Biochemist: The target is a LexA repressor DNA-binding domain-containing protein from Hyphomicrobiales, with this sequence: MTGGLTHQQADTLRFIQAFITESGGAGPSYDEIKDALGLASKSGVNRLLKALEERGRIRRLPHRARAIEIIRGV

The starting design is an 87-residue minibinder: MSEKELLKELKKEFDEYFAKQKKAGVDPSSSASDNFIAAVYFISLIESLGLSDELIEKVREAGKKPSNIEDLEKELKRIIEEVLEKQ

Predicted complex (target, then binder):
């Protein structure tokens, strides 16, 4: 279930989840998300991440590289 | 949608991803980090399509090799075609 996510938001969340799993715990950078999703800019990435954060699906720590974490649904 | 149709869709996504990389001017000899990003993207896609863990493992292994992006593209296409032949 998308849980009210747009297709692009769901793709972003899935990529972040897979990246954390495959990297051994590190979140992807904004550039890595931009490139994987084929987006034109980091501002587009930021809007997607803000939407996921507002929906409680991720958390972000400001001023830290690779500080995106998945919030597991409960 | 059948597993065969899902695999063909996945192959189409592989082709489109690498075409975008070439248009963006990515150096075909580029580093293992570009291979890792591509592999992770496709793992996420394979999961979303409900395809097998065996396919995910093959893609994961291909993305860890110290190879260029062009070799990764060839390996991923070989993997998909091999799985399609078994359908």
């Amino acid at each position: 279930m998308t849980g009210g996510l747009t297709h692009q938001q769901a793709d972003t969340l899935r990529f972040i989840q897979a990246f954390i799993t495959e990297s051994g715990g590190a979140g992807p950078s904004y550039d890595e998300i931009k490139d994987a999703l084929g987006l034109a800019s980091k501002s587009g990435v930021n809007r997607l991440l803000k939407a996921l954060e507002e929906r409680g699906r991720i958390r972000r720590l400001p001023h830290r590289a690779r500080a995106i974490e998945i919030i597991r649904g409960v | 949608m059948s597993e065969k149709e899902l695999l063909k869709e996945l192959k189409k996504e592989f082709d489109e991803y690498f075409a975008k990389q070439k248009k963006a001017g990515v150096d075909p000899s580029s580093s293992a980090s570009d291979n890792f990003i591509a592999a992770v993207y496709f793992i996420s896609l394979i999961e979303s399509l409900g395809l097998s863990d065996e396919l995910i493992e093959k893609v994961r292994e291909a993305g860890k090799k110290p190879s260029n992006i062009e070799d990764l593209e060839k390996e991923l296409k070989r993997i998909i075609e091999e799985v399609l032949e078994k359908q």

How does it sit?

Structural biologist: Mostly on its second helix, where F36, I37, V40 and Y41 cover a patch around the target's F15 and F19. Binder I43 and R60 meet target E22, S44 and S48 lie against target R14, and Y17, on helix 1, rests on target A36. All structures and binding effects here come from prediction, not laboratory measurement.

Biochemist: Take F36→Y with I37→L. Binder F36 touches the target's F19, E22 and S23, and I37 its F15, E32 and A36.

Structural biologist: This mutant underperforms the starting design in silico. Y36 only grazes its partners, while L37 trades target F15 and A36 for F19. Both substitutions are conservative, yet they seem to loosen the fit.

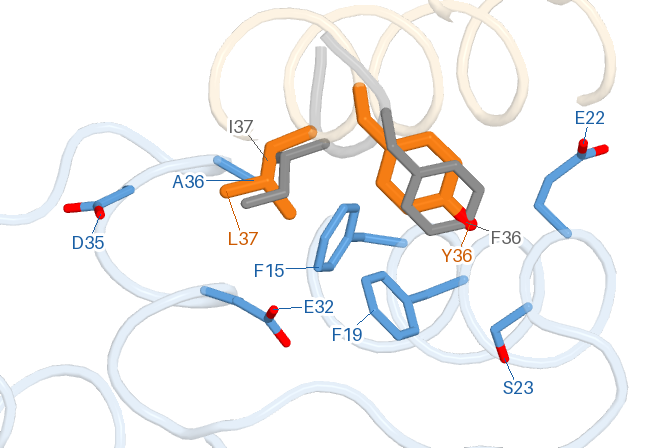
F36→Y and I37→L near target F15, F19 and E22, with old side chains gray, new ones orange and target residues blue. Here and below, any dashes link polar atoms that lie close in one sampled model; the discussion ignores those that don't recur across predictions.

Biochemist: What about Y41→F and I43→H? The tyrosine rests on target F15, the isoleucine on target E22.

Structural biologist: They are predicted to destabilize the complex severely. No reliable pose emerges, so contacts cannot tell us which substitution matters.

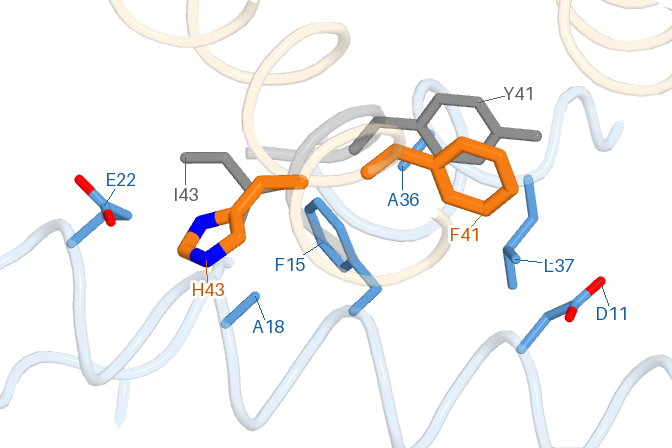
Y41→F and I43→H near target D11, F15 and E22.

Biochemist: And S44→G with E47→W? S44 lies against target R14, while E47 has no lasting contact.

Structural biologist: The pair outperforms the start in silico and becomes the incumbent, our best design so far. G44 skims target R14 and A18, W47 has no steady partner, and binder Y41 gains a hydrogen bond to target D11. Removing the serine side chain may let the helix settle closer.

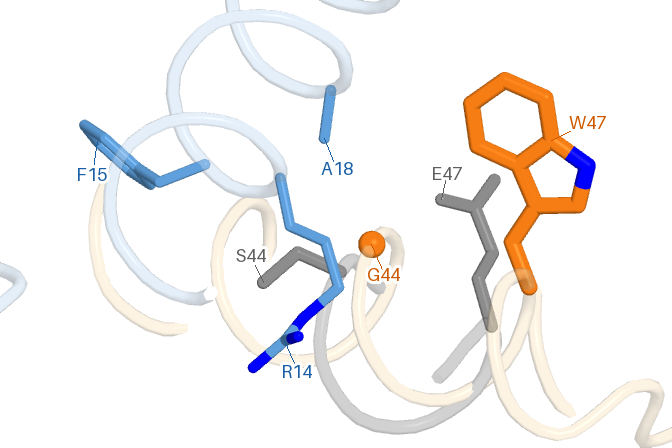
S44→G and E47→W near target R14, F15 and A18.

Biochemist: Now I37→H, Y41→W and I43→N. Those residues contact the target's F15, E32 and A36; its D11 and F15; and its E22, respectively.

Structural biologist: The mutant underperforms the incumbent in silico. H37 and N43 hydrogen-bond to target E32 and E22, and W41 spreads further but loses the D11 bond. The new polar contacts may not repay the loss of two hydrophobic isoleucines.

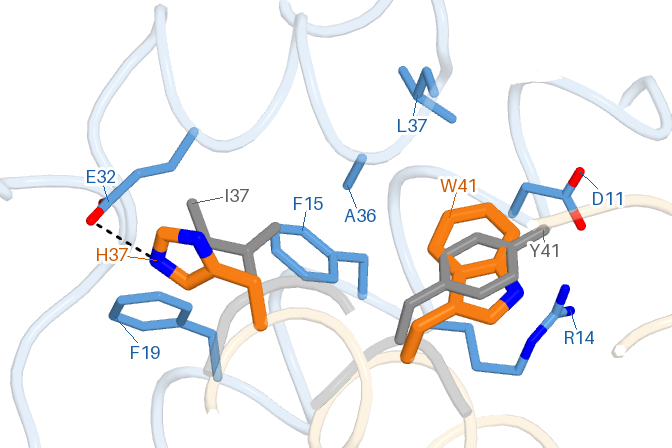
I37→H and Y41→W near target D11, F15 and E32.

Biochemist: Consider Q21→R, K22→R, G44→S and L84→I. Q21 hydrogen-bonds to the backbone of target D35, G44 skims target R14 and A18, and the others have no steady partner.

Structural biologist: Destabilization is the prediction. R21 loses that bond, and S44 returns to target R14 while binder Y41's bond to D11 disappears. That fits a preference for glycine, without isolating it.

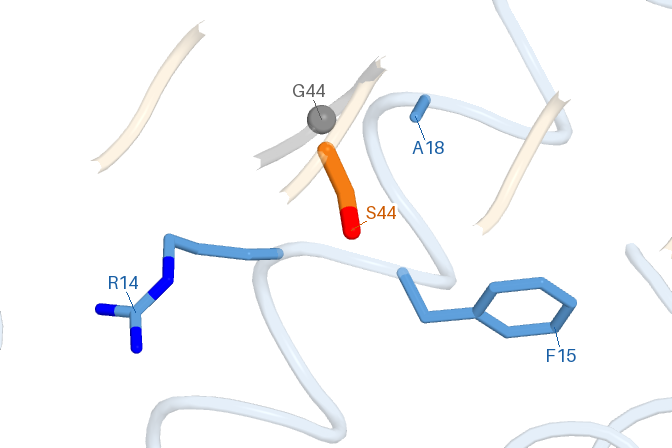
G44→S near target R14, F15 and A18.

Biochemist: How do E13→D, F36→N and L45→I fare? E13 brushes target H7, F36 covers target F19 and E22, and L45 grazes target R14.

Structural biologist: They tie with the incumbent in silico and are not kept. D13 and N36 lack steady contacts, but I45 settles on target R14 and binder W47 reaches target A18 and T21. Those gains may offset the missing phenyl ring.

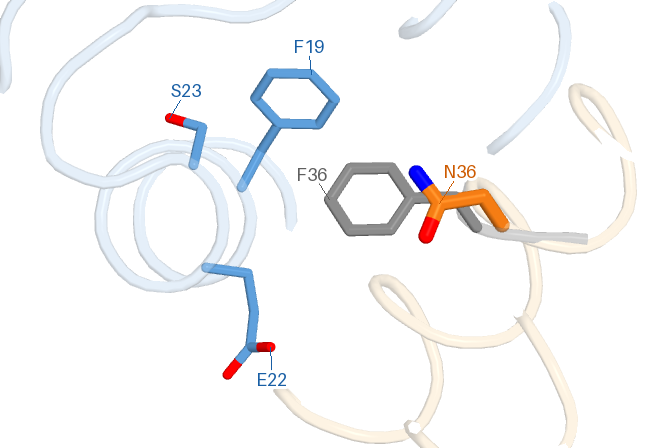
F36→N near target F19, E22 and S23.

Biochemist: Then A24→E, D34→N and S48→D? A24 sits on target G38, D34 near the like-charged target D35, and S48 just reaches target R14.

Structural biologist: Predicted stability hardly changes, so the incumbent stays. E24 extends to target A40, N34 removes the charge clash and D48 forms a salt bridge with R14. Binder Y41 loses its D11 bond, perhaps cancelling the benefit.

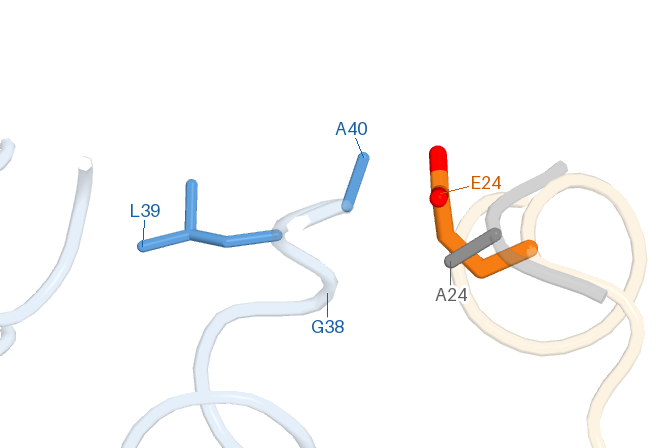
A24→E near target G38, L39 and A40.

Biochemist: Suppose S48→D comes with K20→R, V83→A and K86→E. Besides S48's light touch on target R14, K20 brushes target L37 and G38; the other two have no steady contact.

Structural biologist: These are predicted to stabilize the complex, and all four carry forward. R20 grazes target A36 and L37, binder W47 gains target T21, and D48 lies against R14, here without a salt bridge. Opposite charges may help, but no substitution can claim the credit alone.

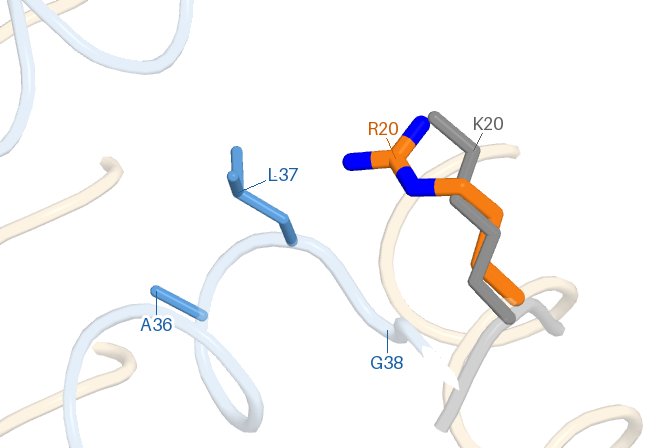
K20→R near target A36, L37 and G38.

Biochemist: What of G44→K, L45→Y and D48→S? All three old residues border target R14.

Structural biologist: The mutant underperforms drastically in silico and has no trustworthy pose. Plausibly, the larger side chains crowd the site, and a lysine replacing glycine repels the arginine just as the neighbouring acid is removed.

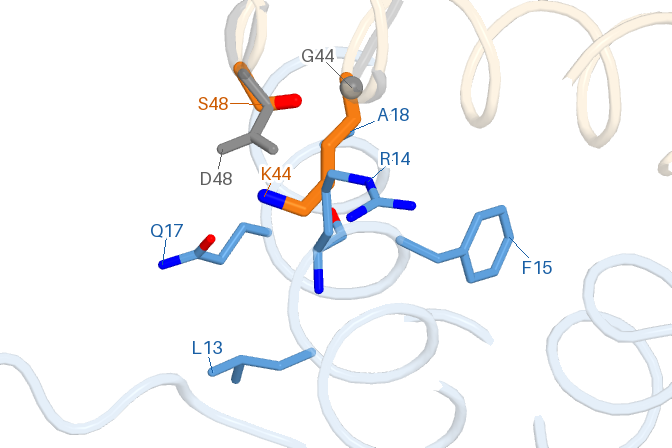
G44→K and D48→S laid onto the earlier design's pose, near target R14, F15 and A18.

Biochemist: And Y17→F with I43→P? The originals touch target A36 and E22, respectively.

Structural biologist: A large destabilization is predicted, with no dependable placement. I suspect the proline, which cannot donate a backbone hydrogen bond and could distort the main binding helix.

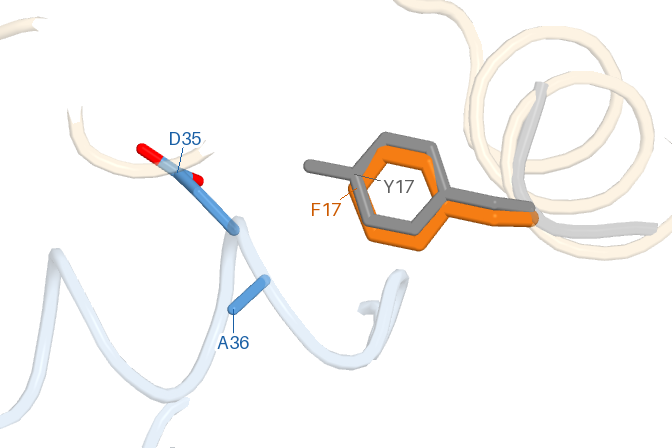
Y17→F laid onto the earlier design's pose, near target D35 and A36.

Biochemist: Take F36→M and R60→F. F36 covers target F19 and E22, and R60 forms a salt bridge with that glutamate.

Structural biologist: In silico, this underperforms by a wide margin. M36 has no steady contact and F60 scarcely reaches E22, although binder W47 now meets it. Since an earlier mutant tolerated losing F36, the missing salt bridge is the likelier cause.

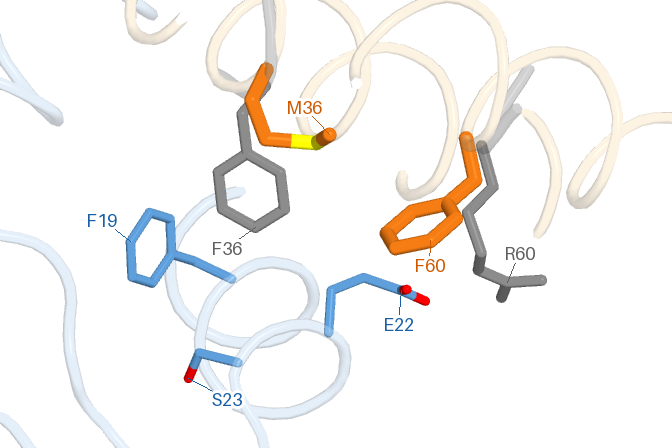
F36→M and R60→F near target F19, E22 and S23.

Biochemist: How about D34→N, I43→E, G44→A and L45→S? D34 neighbours target D35, I43 touches target E22, and G44 and L45 border target R14.

Structural biologist: The complex is predicted to be strongly destabilized, and its pose is uncertain. E43 would put one acid beside another, and even alanine may crowd position 44, but both explanations are conjecture.

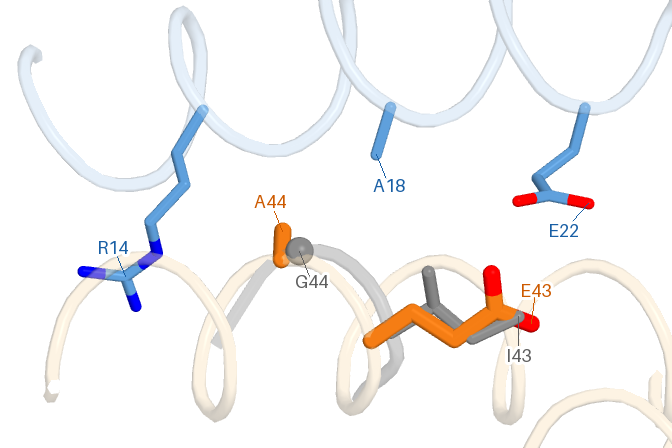
I43→E and G44→A near target R14, A18 and E22.

Biochemist: Now Y17→F, R20→S, D34→K and L45→V. The old residues sit by the target's A36; its A36 and L37; its D35; and its R14.

Structural biologist: The result is level with the incumbent in silico and is not adopted. F17 and V45 keep their partners, S20 touches only lightly, and K34 forms a salt bridge with target D35, while binder W47 loses target T21. Tolerance of F17 here supports my suspicion of the proline.

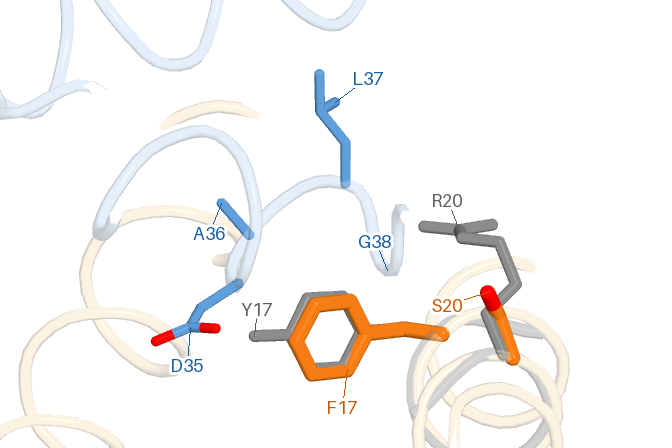
Y17→F and R20→S near target D35, A36 and L37.

Biochemist: And Q21→R with A24→L? Q21 bonds to target D35's backbone, and A24 rests on target G38.

Structural biologist: Predicted stability is about the same, leaving the incumbent in place. Both contacts survive, though binder W47 loses target T21. This edge seems to accept larger side chains without rewarding them.

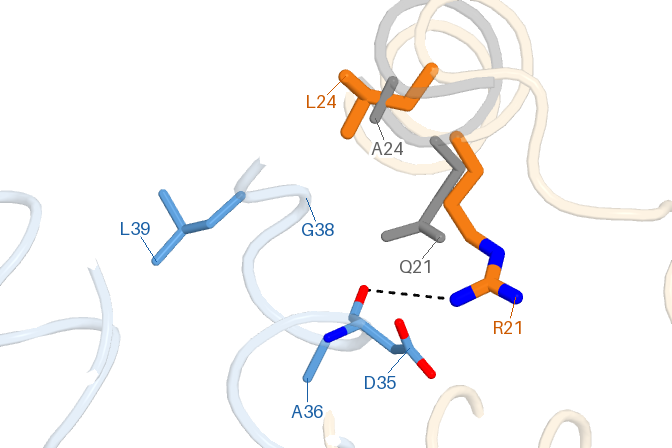
Q21→R and A24→L near target D35 and G38.

Biochemist: What about D34→N, I37→V, L45→D and W47→F? D34 is near target D35, I37 covers the target's F15, E32 and A36, L45 its R14, and W47 its A18 and T21.

Structural biologist: That set underperforms in silico. N34 grazes D35, V37 keeps its partners and D45 forms a salt bridge with R14, but F47 has no steady contact. The bridge may not make up for the tryptophan's reach and the leucine's nonpolar surface.

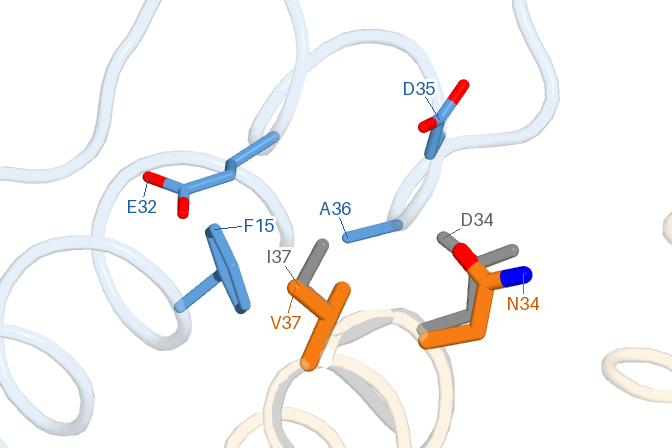
I37→V and D34→N near target F15, E32, D35 and A36.

Biochemist: Consider S33→K, L45→I and I56→A. Only L45 has a steady target contact, with R14.

Structural biologist: Stabilization is predicted, and all three are kept. I45 stays on R14, K33 and A56 have no steady partners, and binder W47 extends to target E22. The contacts explain little, and L45→I also appeared in a mutant that merely tied.

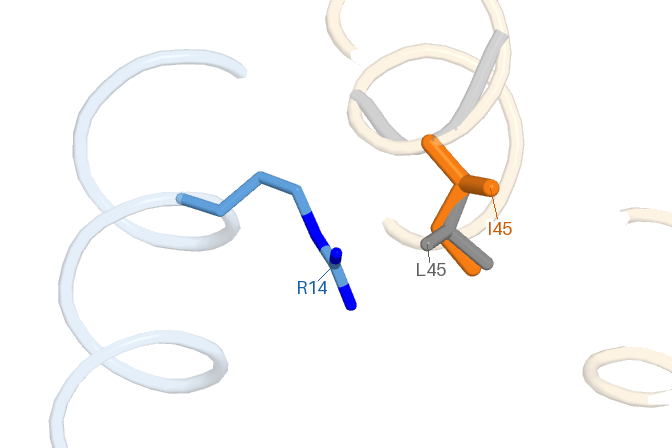
L45→I beside target R14.

Biochemist: Which design is best overall?

Structural biologist: That one, which far outperforms the start in silico and has a confidently predicted interface. It carries K20→R, S33→K, S44→G, L45→I, E47→W, S48→D, I56→A, V83→A and K86→E.

Its sequence is: MSEKELLKELKKEFDEYFARQKKAGVDPSSSAKDNFIAAVYFIGIIWDLGLSDELAEKVREAGKKPSNIEDLEKELKRIIEEALEEQ

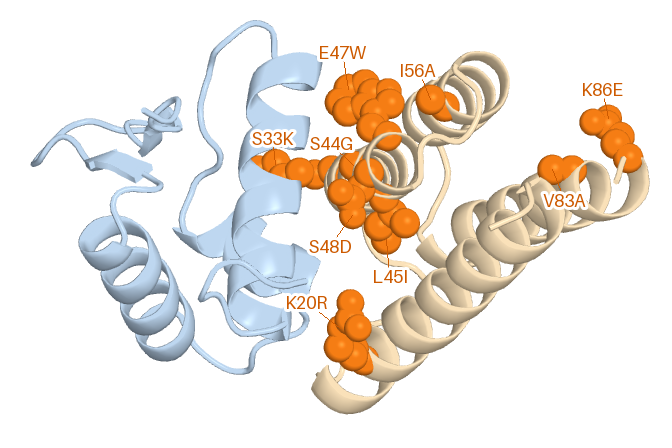
The final complex, with the target pale blue, the binder pale orange and side chains that differ from the start as orange spheres.

Biochemist: So what does this target want from a binder?

Structural biologist: The predictions favor a helix laying nonpolar and aromatic side chains across the target's F15, A18 and F19: binder I37, V40 and Y41, with F36 apparently more dispensable. Around target E22 they favor I43 and a positive R60, with W47 spanning target A18, T21 and E22. Near target R14, they favor glycine at 44, a branched hydrophobic residue at 45 and aspartate at 48. Helix 1 adds an aromatic ring at 17 and hydrogen bonds from R20 and Q21 to the target's backbone.

Because substitutions came in groups, these preferences are inferences. They argue against polar residues or proline at 43, adding a side chain at 44, and giving up R60. They also warn against chasing salt bridges, since mutants that added one at 34 or 45 gained nothing in silico.